A binder for this site has to solve two chemical problems at once. The target, a STAS-like domain-containing protein from Aliarcobacter skirrowii, presents a mostly helical surface where acidic side chains lie right beside hydrophobic ones. Covering the greasy part means approaching carboxylates that are costly to strip of water without offering them a partner. The structures and outcomes here all come from computer prediction, and none has been checked by experiment.

Target sequence: MKIDIKEVIQRPQATVRTDGVKVYEAIEKLLDNKEKVEVDFSKITMVVSSFLNAAIGKLYGKYDEQFINENVKMIGLCEDDMELLNDIVIPNAKSFFENQNRIEKIEKNILGE

Starting nanobody: QVQLVESGGGSVQAGGSLRLSCAASGVTDGIKAMGWFRQAPGKQREFVAAIFVRSGKPYYADSVKGRFTITRDNAKNTMYLQMDSLKPEDTAVYYCNAIVAITENRREVYWGQGTQVTVSS

Predicted complex (target, then binder):
């Protein structure tokens, strides 16, 4: 199933966090319905980290990395924006949510005993 | 292994400025990007800014854009965050990180210990 980002956010600039949340929700809906998702940036002229964090990075808080790799594809990103995604957005999202899970586990072990 | 040490935190009144530093040491030649996150009491850690080592290209969270400036001194392996027009909502522990390419498809993230920033009204 293809998500045309320009159609979701109604502009060619992917520069606002709240637009990123709209894209996240569209992806989440399809994944929860057991559909594979192709996220199409080909009509997008500008992408920034705040958008990608909200749209893509947030997925790593709900789905594990292997599930995302198997079910979500990003297409139409230029090399610089793929680098932003792969070398800043995704690594930071994975680290953040892995740390959050560890903290919650430690708190349960201490407080729930 | 990469070690990161933050400094420059402190207390300031609203409208003031602070400059944070993050010095990287150890095996630093694989660092692709460095960044700043912050965590206020009772809130989740949030992205503040990042910079690519090779290009120097910066990225900012919406809440700090125009007020904060991230830079890097490649010779010193040190990243800076200039924080101007500080607001009480900027009060947090600020963490630096470094993203290291292990393979073409694998990244590891190293974190500093954090430095406290307090902005009083």
């Amino acid at each position: 199933m293809k998500i045309d980002i320009k159609e979701v956010i109604q502009r060619p600039q992917a520069t606002v966090r709240t637009d990123g949340v709209k894209v996240y929700e569209a992806i989440e809906k399809l994944l929860d319905n057991k559909e594979k998702v192709e996220v199409d940036f080909s009509k997008i002229t500008m992408v920034v980290s705040s958008f990608l964090n909200a749209a893509i990075g947030k997925l790593y808080g709900k789905y594990d990395e292997q599930f995302i790799n198997e079910n979500v594809k990003m297409i139409g990103l230029c090399e610089d924006d793929m680098e932003l995604l792969n070398d800043i957005v995704i690594p930071n999202a994975k680290s953040f949510f892995e740390n959050q899970n560890r903290i919650e586990k430690i708190e349960k072990n201490i407080l729930g005993e | 292994q990469v070690q990161l040490v933050e400094s420059g935190g402190g207390s300031v009144q609203a409208g003031g400025s602070l400059r944070l530093s993050c010095a990287a040491s150890g095996v630093t030649d694989g660092i692709k990007a460095m960044g700043w996150f912050r965590q206020a009491p009772g809130k989740q850690r949030e992205f503040v800014a990042a910079i690519f080592v090779r290009s120097g290209k910066p990225y900012y969270a919406d809440s700090v854009k125009g007020r904060f400036t991230i830079t890097r001194d490649n010779a010193k392996n040190t990243m800076y965050l200039q924080m101007d027009s500080l607001k009480p909502e900027d009060t947090a522990v600020y963490y630096c990180n470094a993203i290291v390419a292990i393979t073409e498809n694998r990244r590891e993230v190293y974190w500093g210990q954090g430095t406290q920033v307090t902005v009083s009204s």

Numbering runs sequentially along each chain, without an antibody scheme. The nanobody initially covers target L84 and I88 with CDR2, reaches target D87 and P91 with CDR3, and rests framework residues on target N92, S95 and F96. Every edit is made in the nanobody, starting from the best design so far.

The first mutant carries F52V in CDR2, where the phenylalanine packs against target E83, L84, D87 and I88. It is predicted to bind better and becomes the best design so far. Valine keeps only E83 and I88, but binder R54 gains a salt bridge to target D80 and packs on E83. Removing the ring may let the loop settle against these acids.

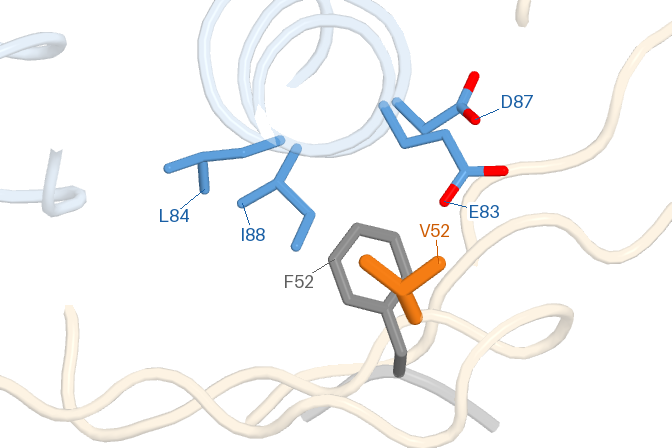
F52V beside target E83, L84, D87 and I88, with the old side chain gray, the new one orange and target residues blue. The close-ups each come from a single predicted structure, whose polar contacts are dashed; some don't hold up in repeat predictions, and the text doesn't count them.

A33F, in CDR1, replaces a methyl group that touches target D87 and I88. The calculation strongly disfavors it and finds no reliable binding pose. There is probably no room for a ring so close to the helix.

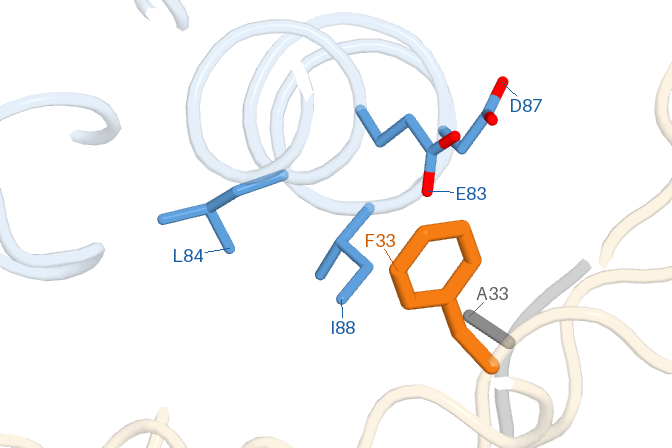
A33F with target E83, L84, D87 and I88.

The next mutant combines V52F, K57R and I99V. Binder V52 touches target E83 and I88, K57 grazes D80, and I99 in CDR3 lies against D87 and P91. Predicted binding is much worse. R57 forms a salt bridge with D80, but V99 loses D87, and binder R54 gives up the contacts it gained when F52 was removed. That fits the ring hindering R54, although the three edits share the blame.

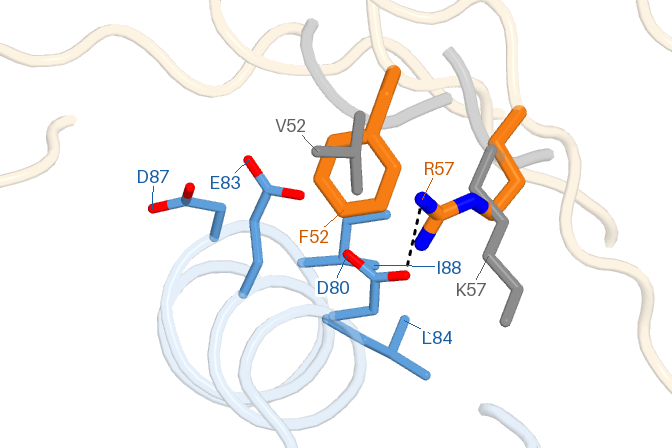
V52F and K57R with target D80, E83, L84, D87 and I88.

K32R exchanges one positive side chain for another in CDR1, where the lysine rests on target D87. Predicted binding is essentially unchanged, and the edit is not kept. Arginine simply makes the same contact.

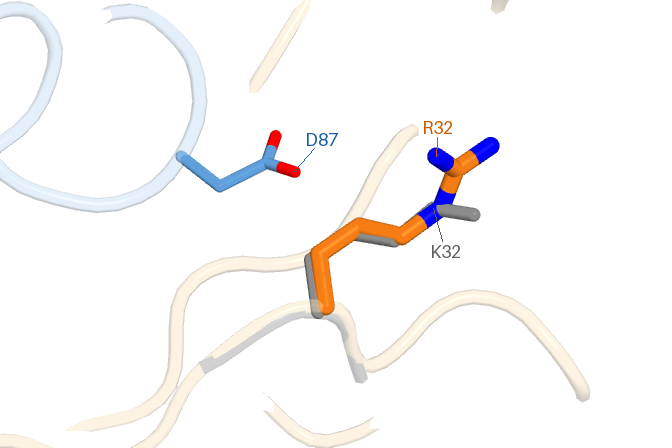
K32R with target D87.

Y59L and R107S come together. Y59 in CDR2 covers target L84 and I88, while R107 in CDR3 forms a salt bridge with D87 and packs on P91. This pair is heavily disfavored, with no dependable pose. Losing either the aromatic cover or the charge pair could be responsible.

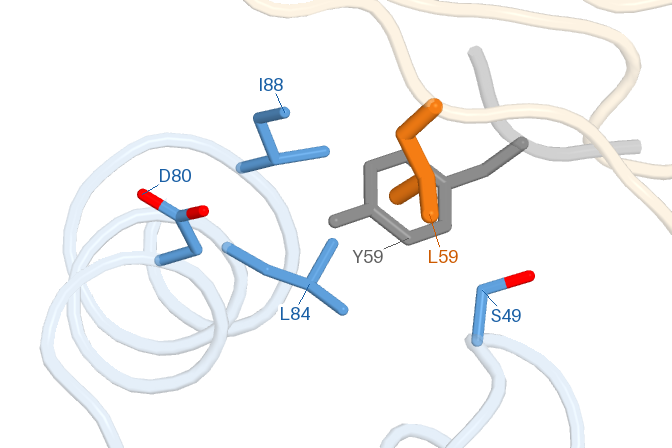
Y59L with target S49, D80, L84 and I88.

I99S and R107T shorten two CDR3 residues that both contact target D87 and P91. The mutant is predicted to bind worse. Both still touch P91, and S99 hydrogen bonds to the D87 backbone, but the salt bridge from position 107 is gone, as is the one from binder R54 to target D80. New hydrogen bonds from CDR2 apparently fail to compensate.

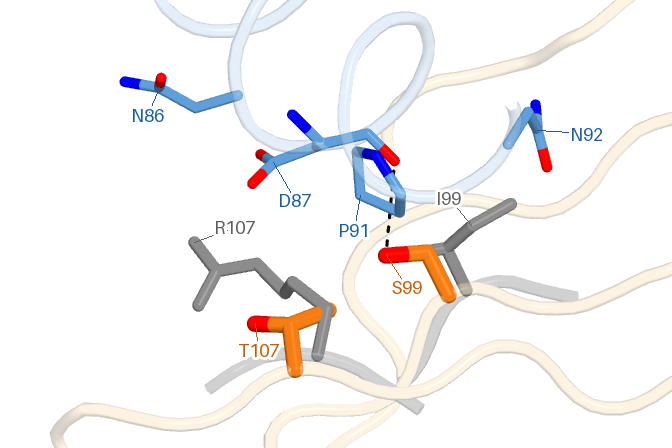
I99S and R107T with target N86, D87, P91 and N92.

A33H returns to the alanine against target D87 and I88. The calculation disfavors histidine by a wide margin and cannot place the nanobody with confidence. Since a polar ring fares like a hydrophobic one, size is the likely problem.

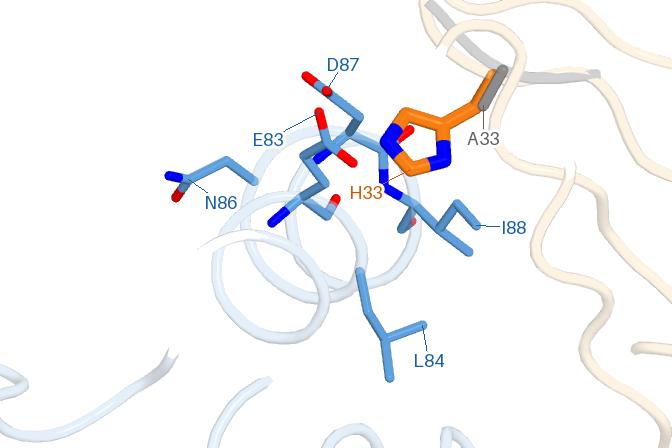
A33H, overlaid on the earlier pose, with target E83, L84, N86, D87 and I88.

Y59S alters only the tyrosine lying over target L84 and I88. It is predicted to bind far worse, and no trustworthy pose emerges. Serine retains a hydroxyl but has neither the reach nor the surface of the ring, which suggests that covering this hydrophobic pair matters.

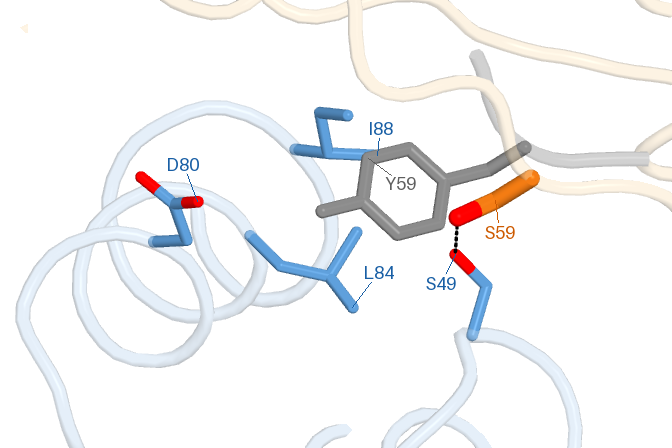
Y59S with target S49, D80, L84 and I88.

R107D reverses the charge of the residue that pairs with target D87 and packs on P91. The mutant is strongly disfavored. Aspartate only brushes P91, and although binder K32 now bridges to D87, binder A33 loses target I88 and R54 loses its bridge to D80. An acid beside D87 plausibly brings repulsion on top of the lost pairing.

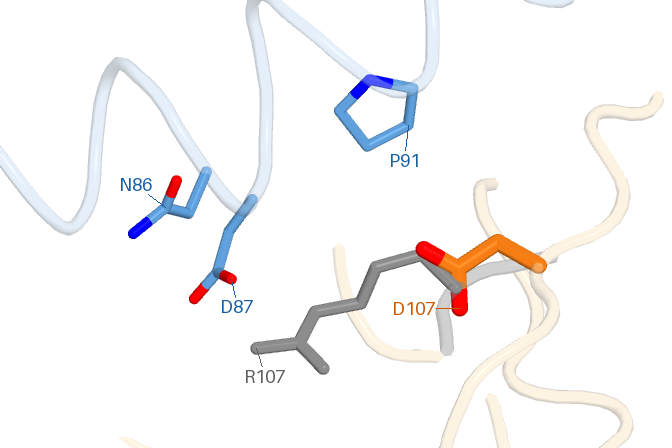
R107D with target N86, D87 and P91.

R54V changes a CDR2 arginine that forms salt bridges with target E79, D80 and E83. Predicted binding becomes far worse. Valine makes no lasting contact, presumably because this acidic cluster calls for a long, positively charged partner.

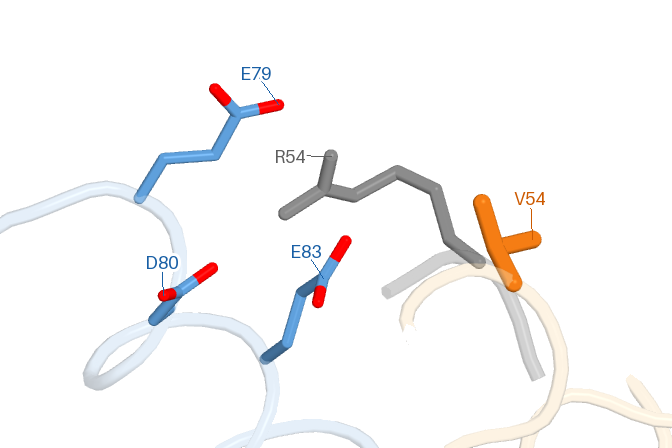
R54V with target E79, D80 and E83.

R54Y, S55K and N97H alter that same arginine, a neighboring serine that skims target D80 and E83, and a CDR3 asparagine hydrogen bonded to target N92. The calculation strongly disfavors the trio and yields no reliable pose. Losing R54 could be enough, and a lysine next door does not rescue it. The effect of N97H cannot be separated out.

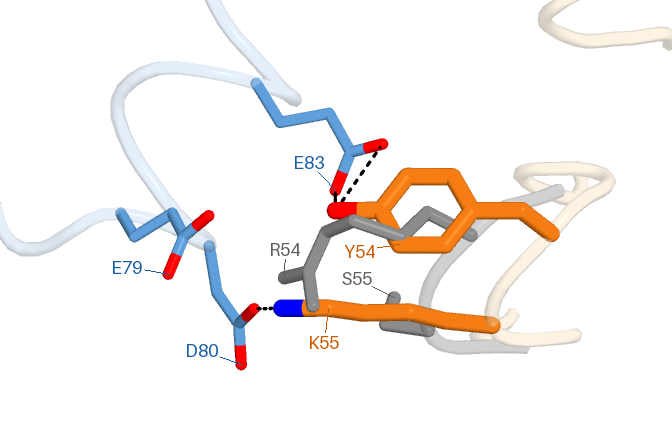
R54Y and S55K with target E79, D80 and E83.

Another mutant brings together K32R, P58A and A101R. Binder K32 rests on target D87, while P58 in CDR2 and A101 in CDR3 have no steady contact. It is favored by the calculation, and all three edits enter the best design so far. R32 adds a salt bridge to D87, whereas A58 and R101 make no lasting contact. K32R alone made no difference, so the contacts do not fully explain the gain. Altered loop shape or extra positive charge near an acidic surface may contribute.

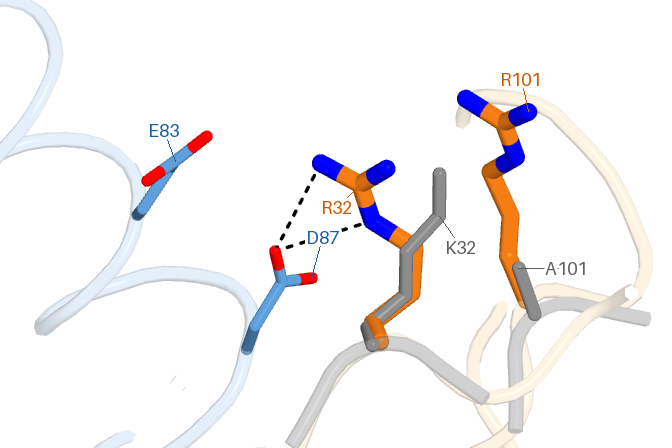
K32R and A101R with target E83 and D87.

V109H replaces a CDR3 valine packed against target P91 and S95. This mutant is predicted to bind much worse, and its placement is uncertain. A larger, polar ring probably fits poorly where a compact hydrocarbon meets the proline.

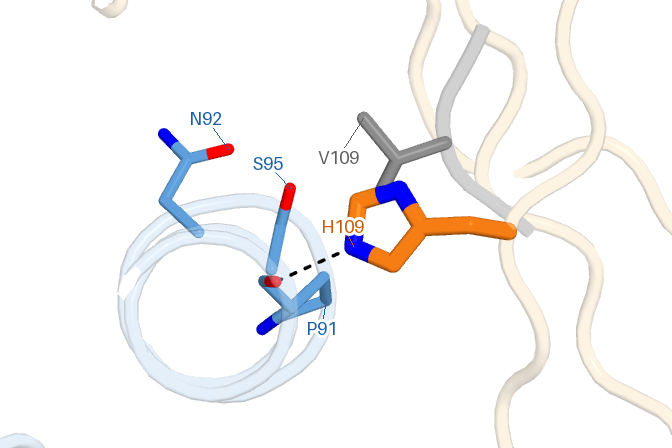
V109H with target P91, N92 and S95.

I99Y enlarges the isoleucine touching target D87 and P91. It is sharply disfavored, leaving no credible pose. Tyrosine may crowd the helix and the neighboring CDR3 side chains.

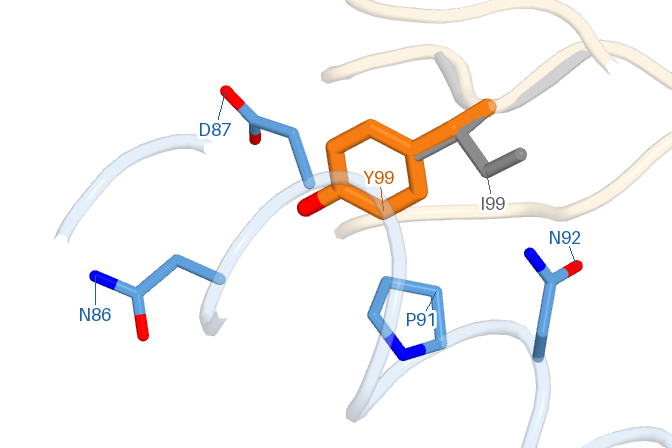
I99Y, overlaid on the earlier pose, with target N86, D87, P91 and N92.

R32K, A33D and S55P change the arginine paired with target D87, the alanine against D87 and I88, and the serine skimming D80 and E83. Far worse binding is predicted, again without a dependable pose. A33D is a natural suspect because it puts an acid beside D87 and the hydrophobic I88, but it is not tested alone.

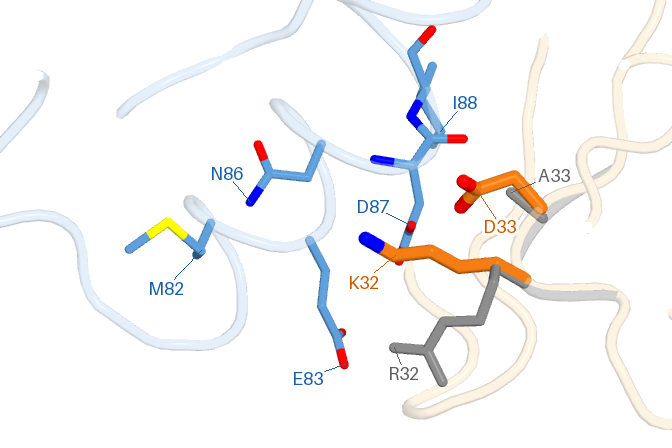
R32K and A33D, overlaid on the earlier pose, with target M82, E83, N86, D87 and I88.

V52L is paired with N105T. Binder V52 now touches only target I88, and N105 in CDR3 has no steady contact. The mutant is predicted to bind better, so both edits join the best design so far. Leucine reaches E83, L84 and I88, and binder Y59 gains target S49, while T105 makes no lasting contact. Leucine may fill the space without the bulk of phenylalanine, though its contribution is not isolated.

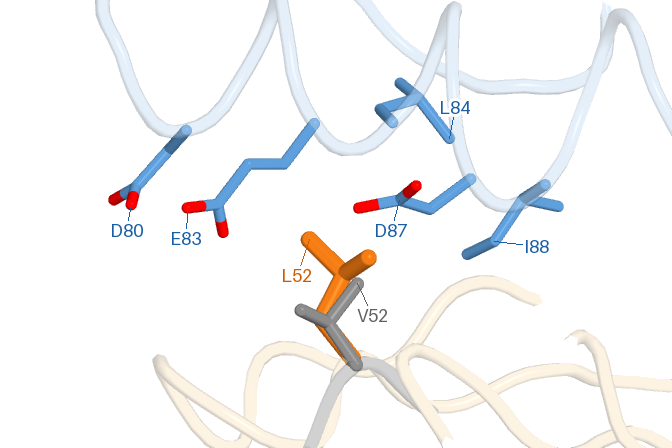
V52L with target D80, E83, L84, D87 and I88.

Y59K, N97I and R107I replace the tyrosine on target S49, L84 and I88, the hydrogen bond partner of N92, and the arginine on D87 and P91. The calculation heavily disfavors them and settles on no reliable pose. Each edit plausibly mismatches its surroundings, putting charge over a hydrophobic patch or hydrocarbon beside a polar group.

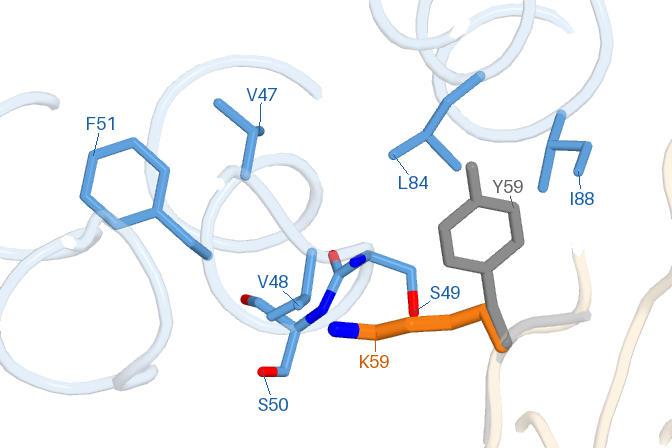
Y59K, overlaid on the earlier pose, with target V47, V48, S49, S50, F51, L84 and I88.

S55A, Y59F and R107S change the serine grazing target D80, the tyrosine on S49, L84 and I88, and the arginine on D87 and P91. Predicted binding is much worse. A55 loses contact, F59 keeps L84 and I88 but loses S49, and S107 retains only P91. Binder R32 also loses a salt bridge to target E83. The missing R107 charge is a likely contributor, given the other replacements there, but the tyrosine hydroxyl may matter too.

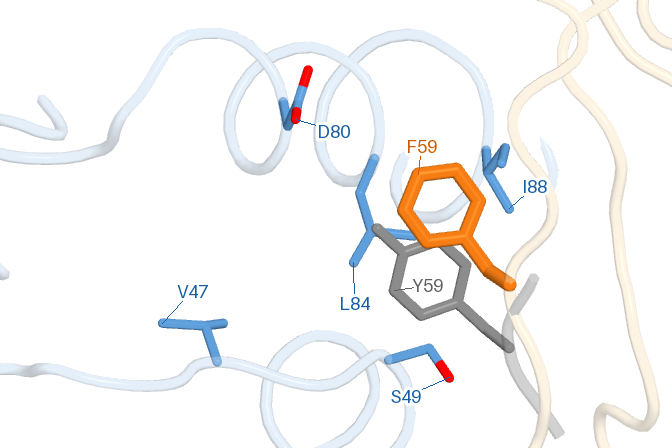
Y59F with target V47, S49, D80, L84 and I88.

The best design overall carries K32R, F52L, P58A, A101R and N105T relative to the start. It is predicted to bind far better than the starting nanobody, and its interface is modelled with confidence.

Final nanobody: QVQLVESGGGSVQAGGSLRLSCAASGVTDGIRAMGWFRQAPGKQREFVAAILVRSGKAYYADSVKGRFTITRDNAKNTMYLQMDSLKPEDTAVYYCNAIVRITETRREVYWGQGTQVTVSS

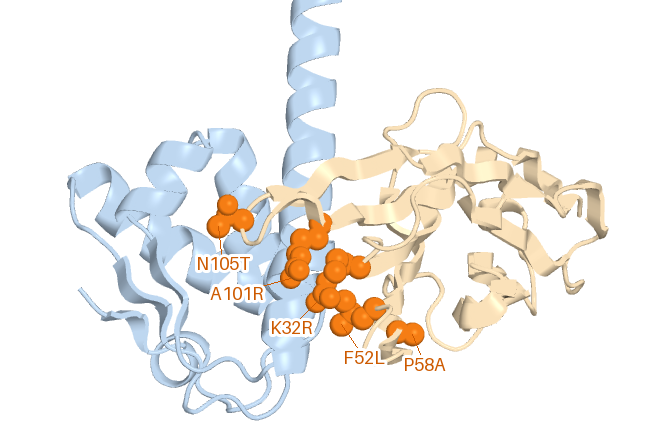
The whole final complex, with the target pale blue, the binder pale orange and side chains that differ from the start as orange spheres.

For this target, the predictions favor long, positive side chains facing the acids, with hydrophobic packing between them. Binder R54 meets target E79 and E83, R107 pairs with D87, and R32 bridges E83 and D87, although lysine there can do about as well. Over target L84 and I88, they favor tyrosine at binder position 59, a modest aliphatic residue such as leucine at 52, and alanine at 33. Binder I99 and V109 give compact cover to target P91. The hydrogen bonds from binder N97 to target N92 and from W111 to S95 persist, though neither is tested alone. The changes to avoid, by these predictions, are rings at binder positions 33, 99 and 109, acids near target D87, loss of the ring at 59, and removal of the positive charge at 54 or 107.